Researcher: Which surface does this minibinder cover on the PDZ domain of Xenopus laevis glutamate receptor-interacting protein 2?

Target: TIEITLCKEGNSFGFVMRGGAHEDWHKSRALVVTYVRPGGPADREGTLKVGDRLLCVDGISLHNITHTDALSILRQCSQEGVFQIEYDV

Starting binder: SPAYTPREERFLRRAREILEDLARKRGLSESRADYLYDIIKDVYEANGLKPDKELARVLFREIKDEGEDLSKSDFEWLKRELQKLIKAQ

The predicted pose of the binder on its target:
Amino acid sequence: TIEITLCKEGNSFGFVMRGGAHEDWHKSRALVVTYVRPGGPADREGTLKVGDRLLCVDGISLHNITHTDALSILRQCSQEGVFQIEYDV
Amino acid sequence: SPAYTPREERFLRRAREILEDLARKRGLSESRADYLYDIIKDVYEANGLKPDKELARVLFREIKDEGEDLSKSDFEWLKRELQKLIKAQ
């Protein structure tokens, strides 16, 4: 895994994620980055890419939580967030 | 996180109303409408709270991917309503 620190710009870190736990467990998916805003915080830091999996934020596991709950965790971050991510080899 | 500006609150309120109309008038479940609204809010924030052409591009891609159970006519209706919202800003 890789650990990165991102600083918010406004209300976000400048990326979109998709997936998360689902009440129908067959539909549950890993939380995966689907968009990194050019020029945004994540893009400027340079590590996070589309396709990366988000594992933890500020030590809070994102395993088996819903997309909505993951967004809530990100919104509750202060101006900095420490992310643990994983990407395909 | 900082509070939204009045313009940003208006965008989010209108987006919510559009999804409520989709649920009420076109048969989408309330939970699916809530999920699609969360996607809209997330993309809007990730795009820097800017109701521009890039927002439209990313948003329609994400909704198409996450809304695969929408009928073609419902998706096109939603797309048109969101385009109007973005242009109104």

Modeller: Its second and third helices lie across the target's strands, a helix and nearby loops, where hydrophobic side chains sit among arginines. Every structure and change in binding I describe is computed, not measured. Each candidate is compared with the baseline, the best design so far.

Researcher: Does E66→Y bind better or worse than the baseline?

Modeller: Neither; predicted binding is about the same, so the baseline stays. This third-helix glutamate forms a salt bridge with target R18. Tyrosine instead rests against target R18 and T34, perhaps offsetting both the lost bridge and contacts lost along the target helix.

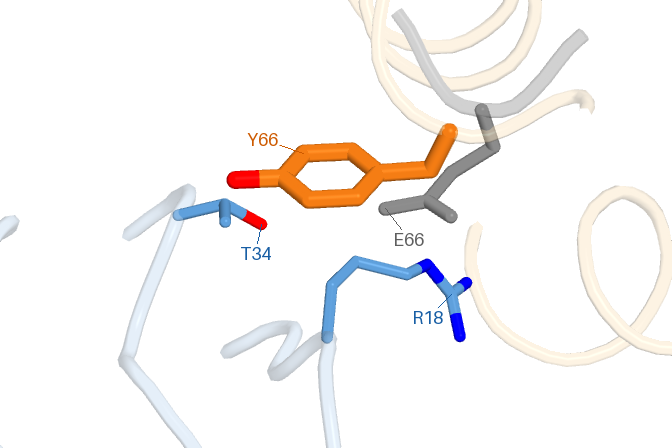
E66→Y beside target R18 and T34, with the old side chain gray, the new one orange and target residues blue. Throughout, dashed lines are the polar contacts of just the one model drawn; a bond that most other predictions lack is treated as absent in the text.

Researcher: Which ranks higher, E45→W or the baseline?

Modeller: The baseline is predicted to bind more strongly. Tryptophan, on the second helix, lies against target N11, S12, L74 and R75, but gives up glutamate's salt bridge to R75. The added surface apparently cannot replace the charge.

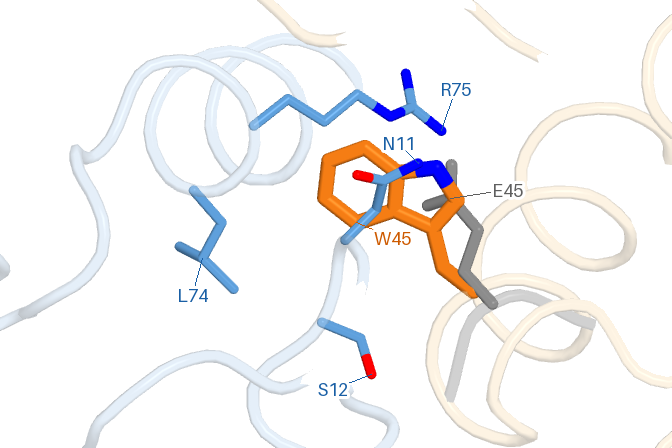
E45→W with target N11, S12, L74 and R75.

Researcher: How would you rate P2→V?

Modeller: Beneficial, the predictions say, and it becomes the baseline. Proline, in the N-terminal loop, only grazes target N11. Valine contacts target G10 and makes a backbone hydrogen bond to N11. Unlike proline, it has a backbone NH and no constraining ring, which may help the loop settle.

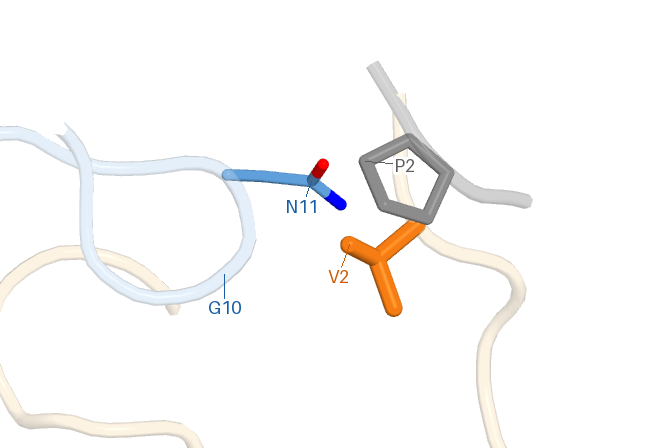
P2→V with target G10 and N11.

Researcher: Is D42→F together with E66→Q likely to hurt?

Modeller: No, the pair is predicted to help, and both carry forward. On the second helix, aspartate contacts only target L71, whereas phenylalanine reaches V16, M17, L71 and L74, a hydrophobic patch suited to its ring. Glutamine stays against target R18 and adds hydrogen bonds to H67 and the M17 backbone. This candidate cannot separate their contributions.

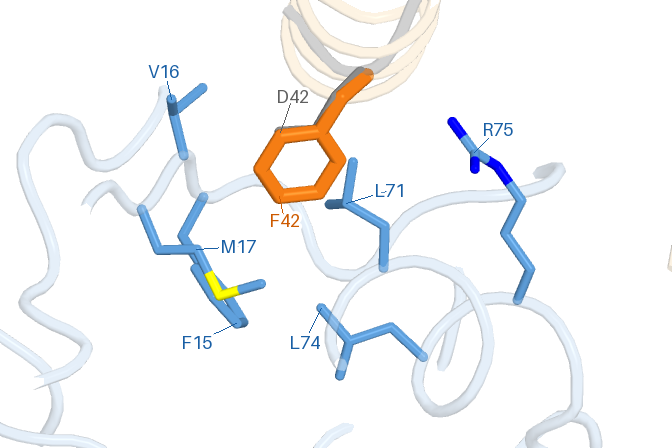
D42→F with target F15, V16, M17, L71, L74 and R75.

Researcher: Were the binder to carry V58→A, how would it fare?

Modeller: Far worse, by prediction. Valine on the third helix sits against target Y35, while alanine makes no lasting contact. Hydrogen bonds from binder E54 to target Y35 and from binder R61 to the target T34 backbone also disappear, suggesting that valine's bulk supports this whole patch.

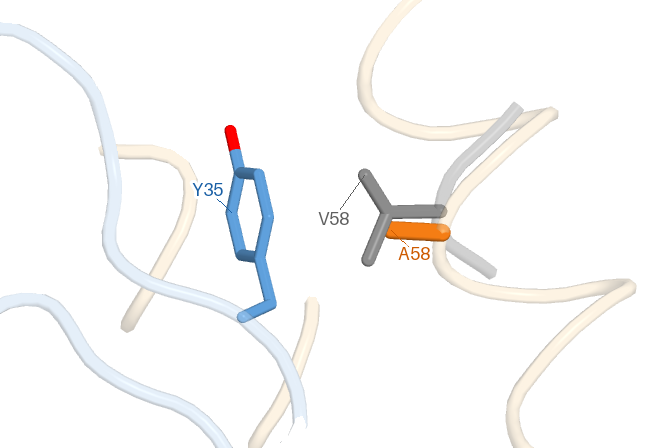
V58→A with target Y35.

Researcher: Does binding improve or drop with D38→M?

Modeller: Modelled binding is about level, so D38 stays. This second-helix aspartate only brushes target T68, L71 and R75. Methionine settles against T68 and L71, and binder Y35 gains a hydrogen bond to target H67, but binder F42 loses target M17. These changes may cancel.

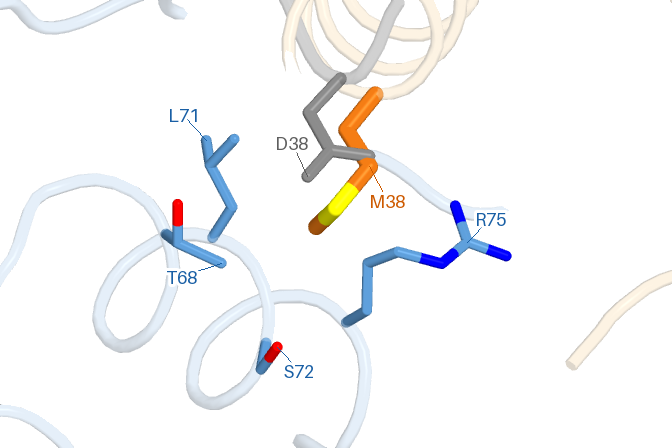
D38→M with target T68, L71, S72 and R75.

Researcher: How does E45→T rank against the baseline?

Modeller: The baseline is predicted to be far stronger. Threonine touches target N11 and makes a backbone hydrogen bond to S12, but the salt bridge to target R75 goes, as does binder K41's packing against that arginine. Lost charge is a plausible cause, and threonine also tends to suit helices poorly.

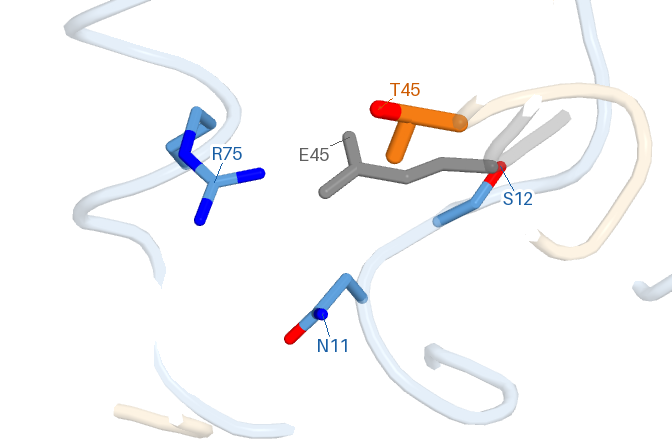
E45→T with target N11, S12 and R75.

Researcher: What is your rating of E45→L?

Modeller: Very harmful to predicted binding. Leucine suits helices but cannot pair with target R75 as glutamate does. Its placement is too uncertain for any new contacts to explain the drop.

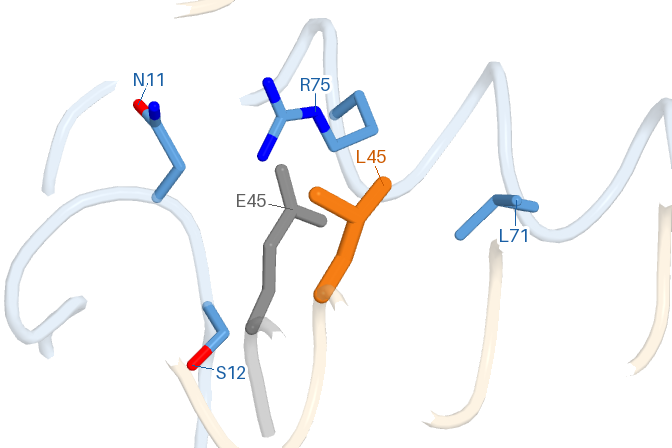
E45→L with target N11, S12, L71 and R75.

Researcher: Would D38→P with E45→Q hurt the interaction?

Modeller: Yes, it is expected to, so neither is kept. Proline remains at the fringe, near target L71, and may strain its helix. Glutamine loses the bridge to target R75 and only skims G10, N11 and S12. Binder V2, Y35 and K41 also lose packing. Either substitution could be responsible.

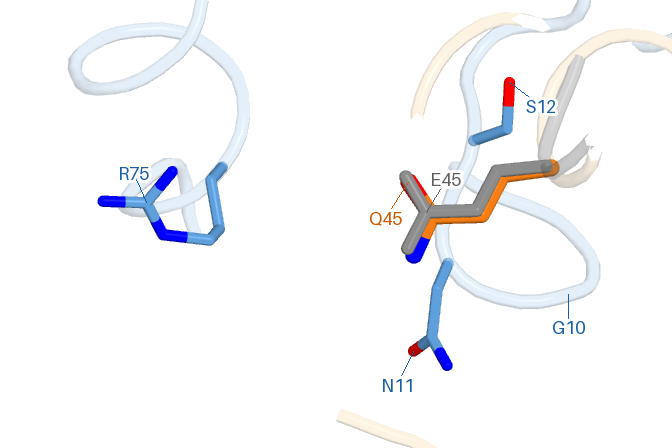
E45→Q with target G10, N11, S12 and R75.

Researcher: How would a candidate with N47→D fare?

Modeller: Worse than the baseline, as modelled. Asparagine on the second helix lightly touches target Y35 and R37. Aspartate gains a hydrogen bond to that tyrosine, but binder E54 stops packing against it. A second negative charge by the ring may cost more than the bond returns.

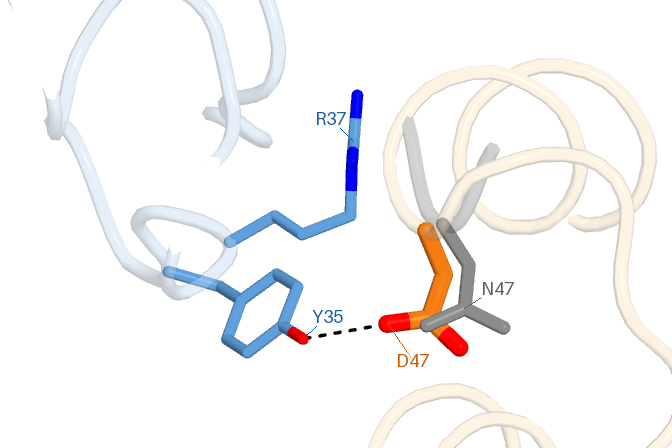
N47→D with target Y35 and R37.

Researcher: Is N47→V better or worse?

Modeller: Better; predicted binding improves, and this is the new baseline. Valine lies against target Y35, which asparagine hardly reaches, so a nonpolar neighbour seems to suit the ring. Elsewhere, the binder's own Y35 trades packing on target H67 for a hydrogen bond and gains contact with T68.

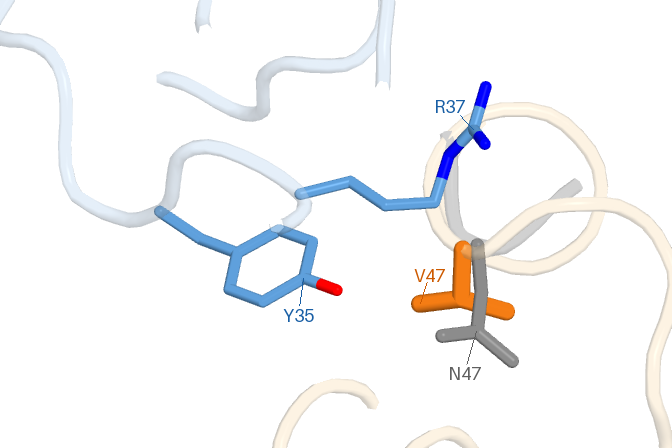
N47→V with target Y35 and R37.

Researcher: Which binds more strongly, F42→I or the baseline?

Modeller: The baseline, according to the predictions. Phenylalanine spans target V16, M17, L71 and L74, while isoleucine keeps only L71, and binder Y35 loses its new contacts. Being hydrophobic seems insufficient here without the ring's reach.

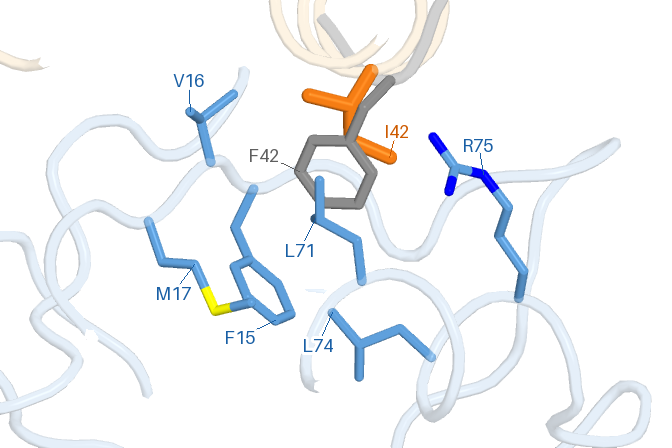
F42→I with target F15, V16, M17, L71, L74 and R75.

Researcher: How do you rate E45→D combined with Q66→E?

Modeller: Beneficial to computed binding, so both enter the baseline. Aspartate loses the bridge to target R75 and only grazes N11 and S12, but binder K41 no longer sits close to the like charge of R75. The restored E66 keeps glutamine's contact with target H67, adds R18 and hydrogen-bonds to the G19 backbone. Binder E62 also gains a hydrogen bond to H67. Neither substitution earns sole credit, but the bridge is evidently dispensable here; negative charge at 45 may matter more.

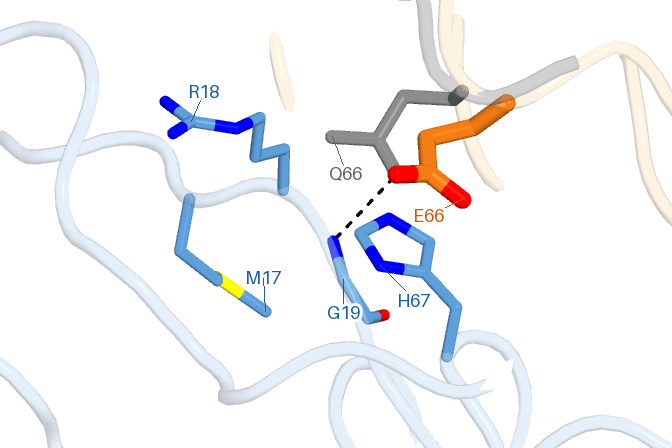
Q66→E with target M17, R18, G19 and H67.

Researcher: Is S73→A likely to do harm?

Modeller: No, the predicted interaction stays about the same, and serine remains. Neither residue at this fourth-helix position keeps contact with the target.

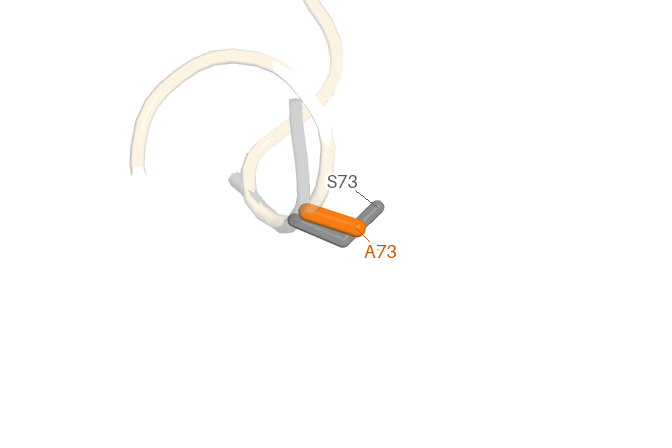
S73→A, with no target residue close enough to draw.

Researcher: Were the binder to carry Y35→D, how would it compare?

Modeller: On par in the predictions, so the baseline stands. Tyrosine on the second helix contacts target H67 and T68, while aspartate keeps only T68. Binder I39 takes up H67, and binder D65 replaces E66 against target R18, so other residues may compensate.

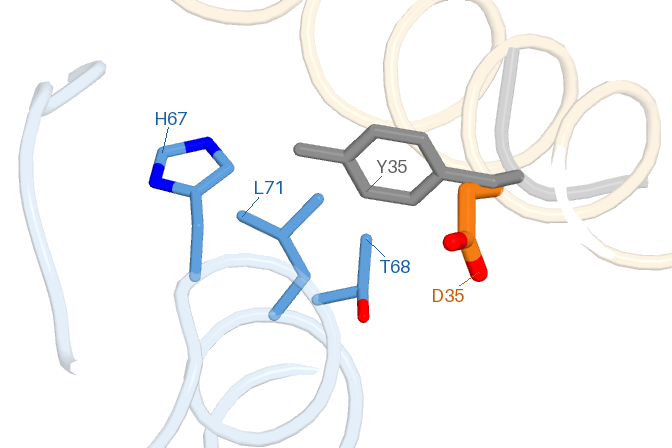
Binder Y35→D with target H67, T68 and L71.

Researcher: Does D38→A bind better or worse?

Modeller: Far worse; predicted binding drops sharply, and D38 stays. Aspartate merely brushes target L71 and R75, and alanine brushes L71. Binder E62 loses contact with target V16, but the contacts do not explain so large a fall.

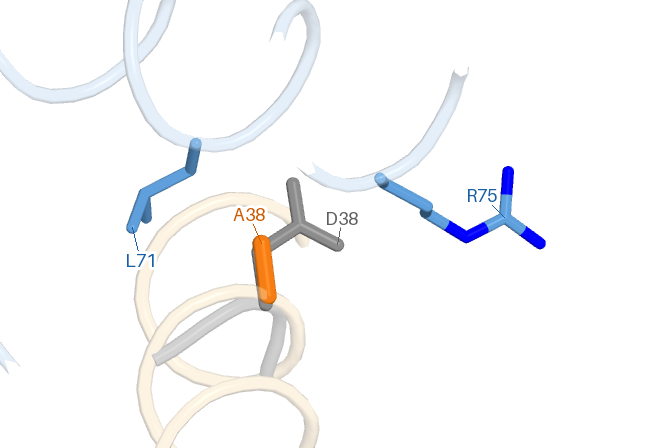
D38→A with target L71 and R75.

Researcher: Which design is best overall?

Modeller: The one carrying P2→V, D42→F, E45→D and N47→V, with position 66 back at glutamate. It is predicted to bind far better than the start, and its interface is modelled with confidence.

Final binder: SVAYTPREERFLRRAREILEDLARKRGLSESRADYLYDIIKFVYDAVGLKPDKELARVLFREIKDEGEDLSKSDFEWLKRELQKLIKAQ

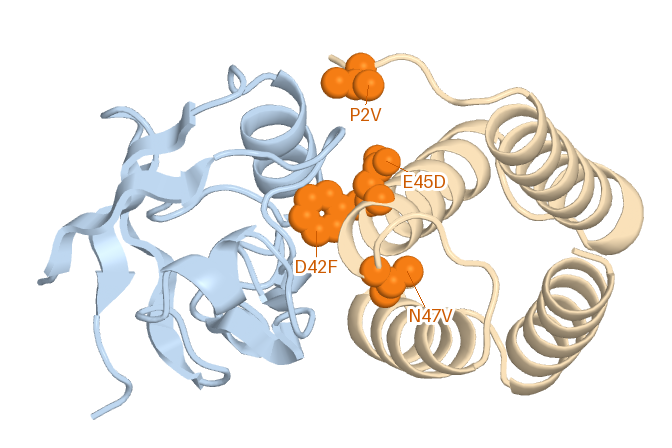
The whole final complex, with the target pale blue, the binder pale orange and side chains that differ from the start as orange spheres.

Researcher: What does this target want from a binder?

Modeller: The predictions favor a large aromatic side chain at binder position 42, covering target V16, M17, L71 and L74. They favor valines at 47 and 58 against target Y35, with binder E54 hydrogen-bonding to it, and valine at 2 beside target G10 and N11. On the third helix, R61 bonds to the target T34 backbone, E62 to target H67 and E66 to the target G19 backbone, though 66 tolerates other residues. Position 45 appears to want an acid, even without a salt bridge.

The predictions argue against uncharged residues at 45, shrinking 42 or 58, aspartate at 47 and alanine at 38, where methionine is tolerated. Binder positions 35 and 73 look more forgiving, on the evidence of one substitution each.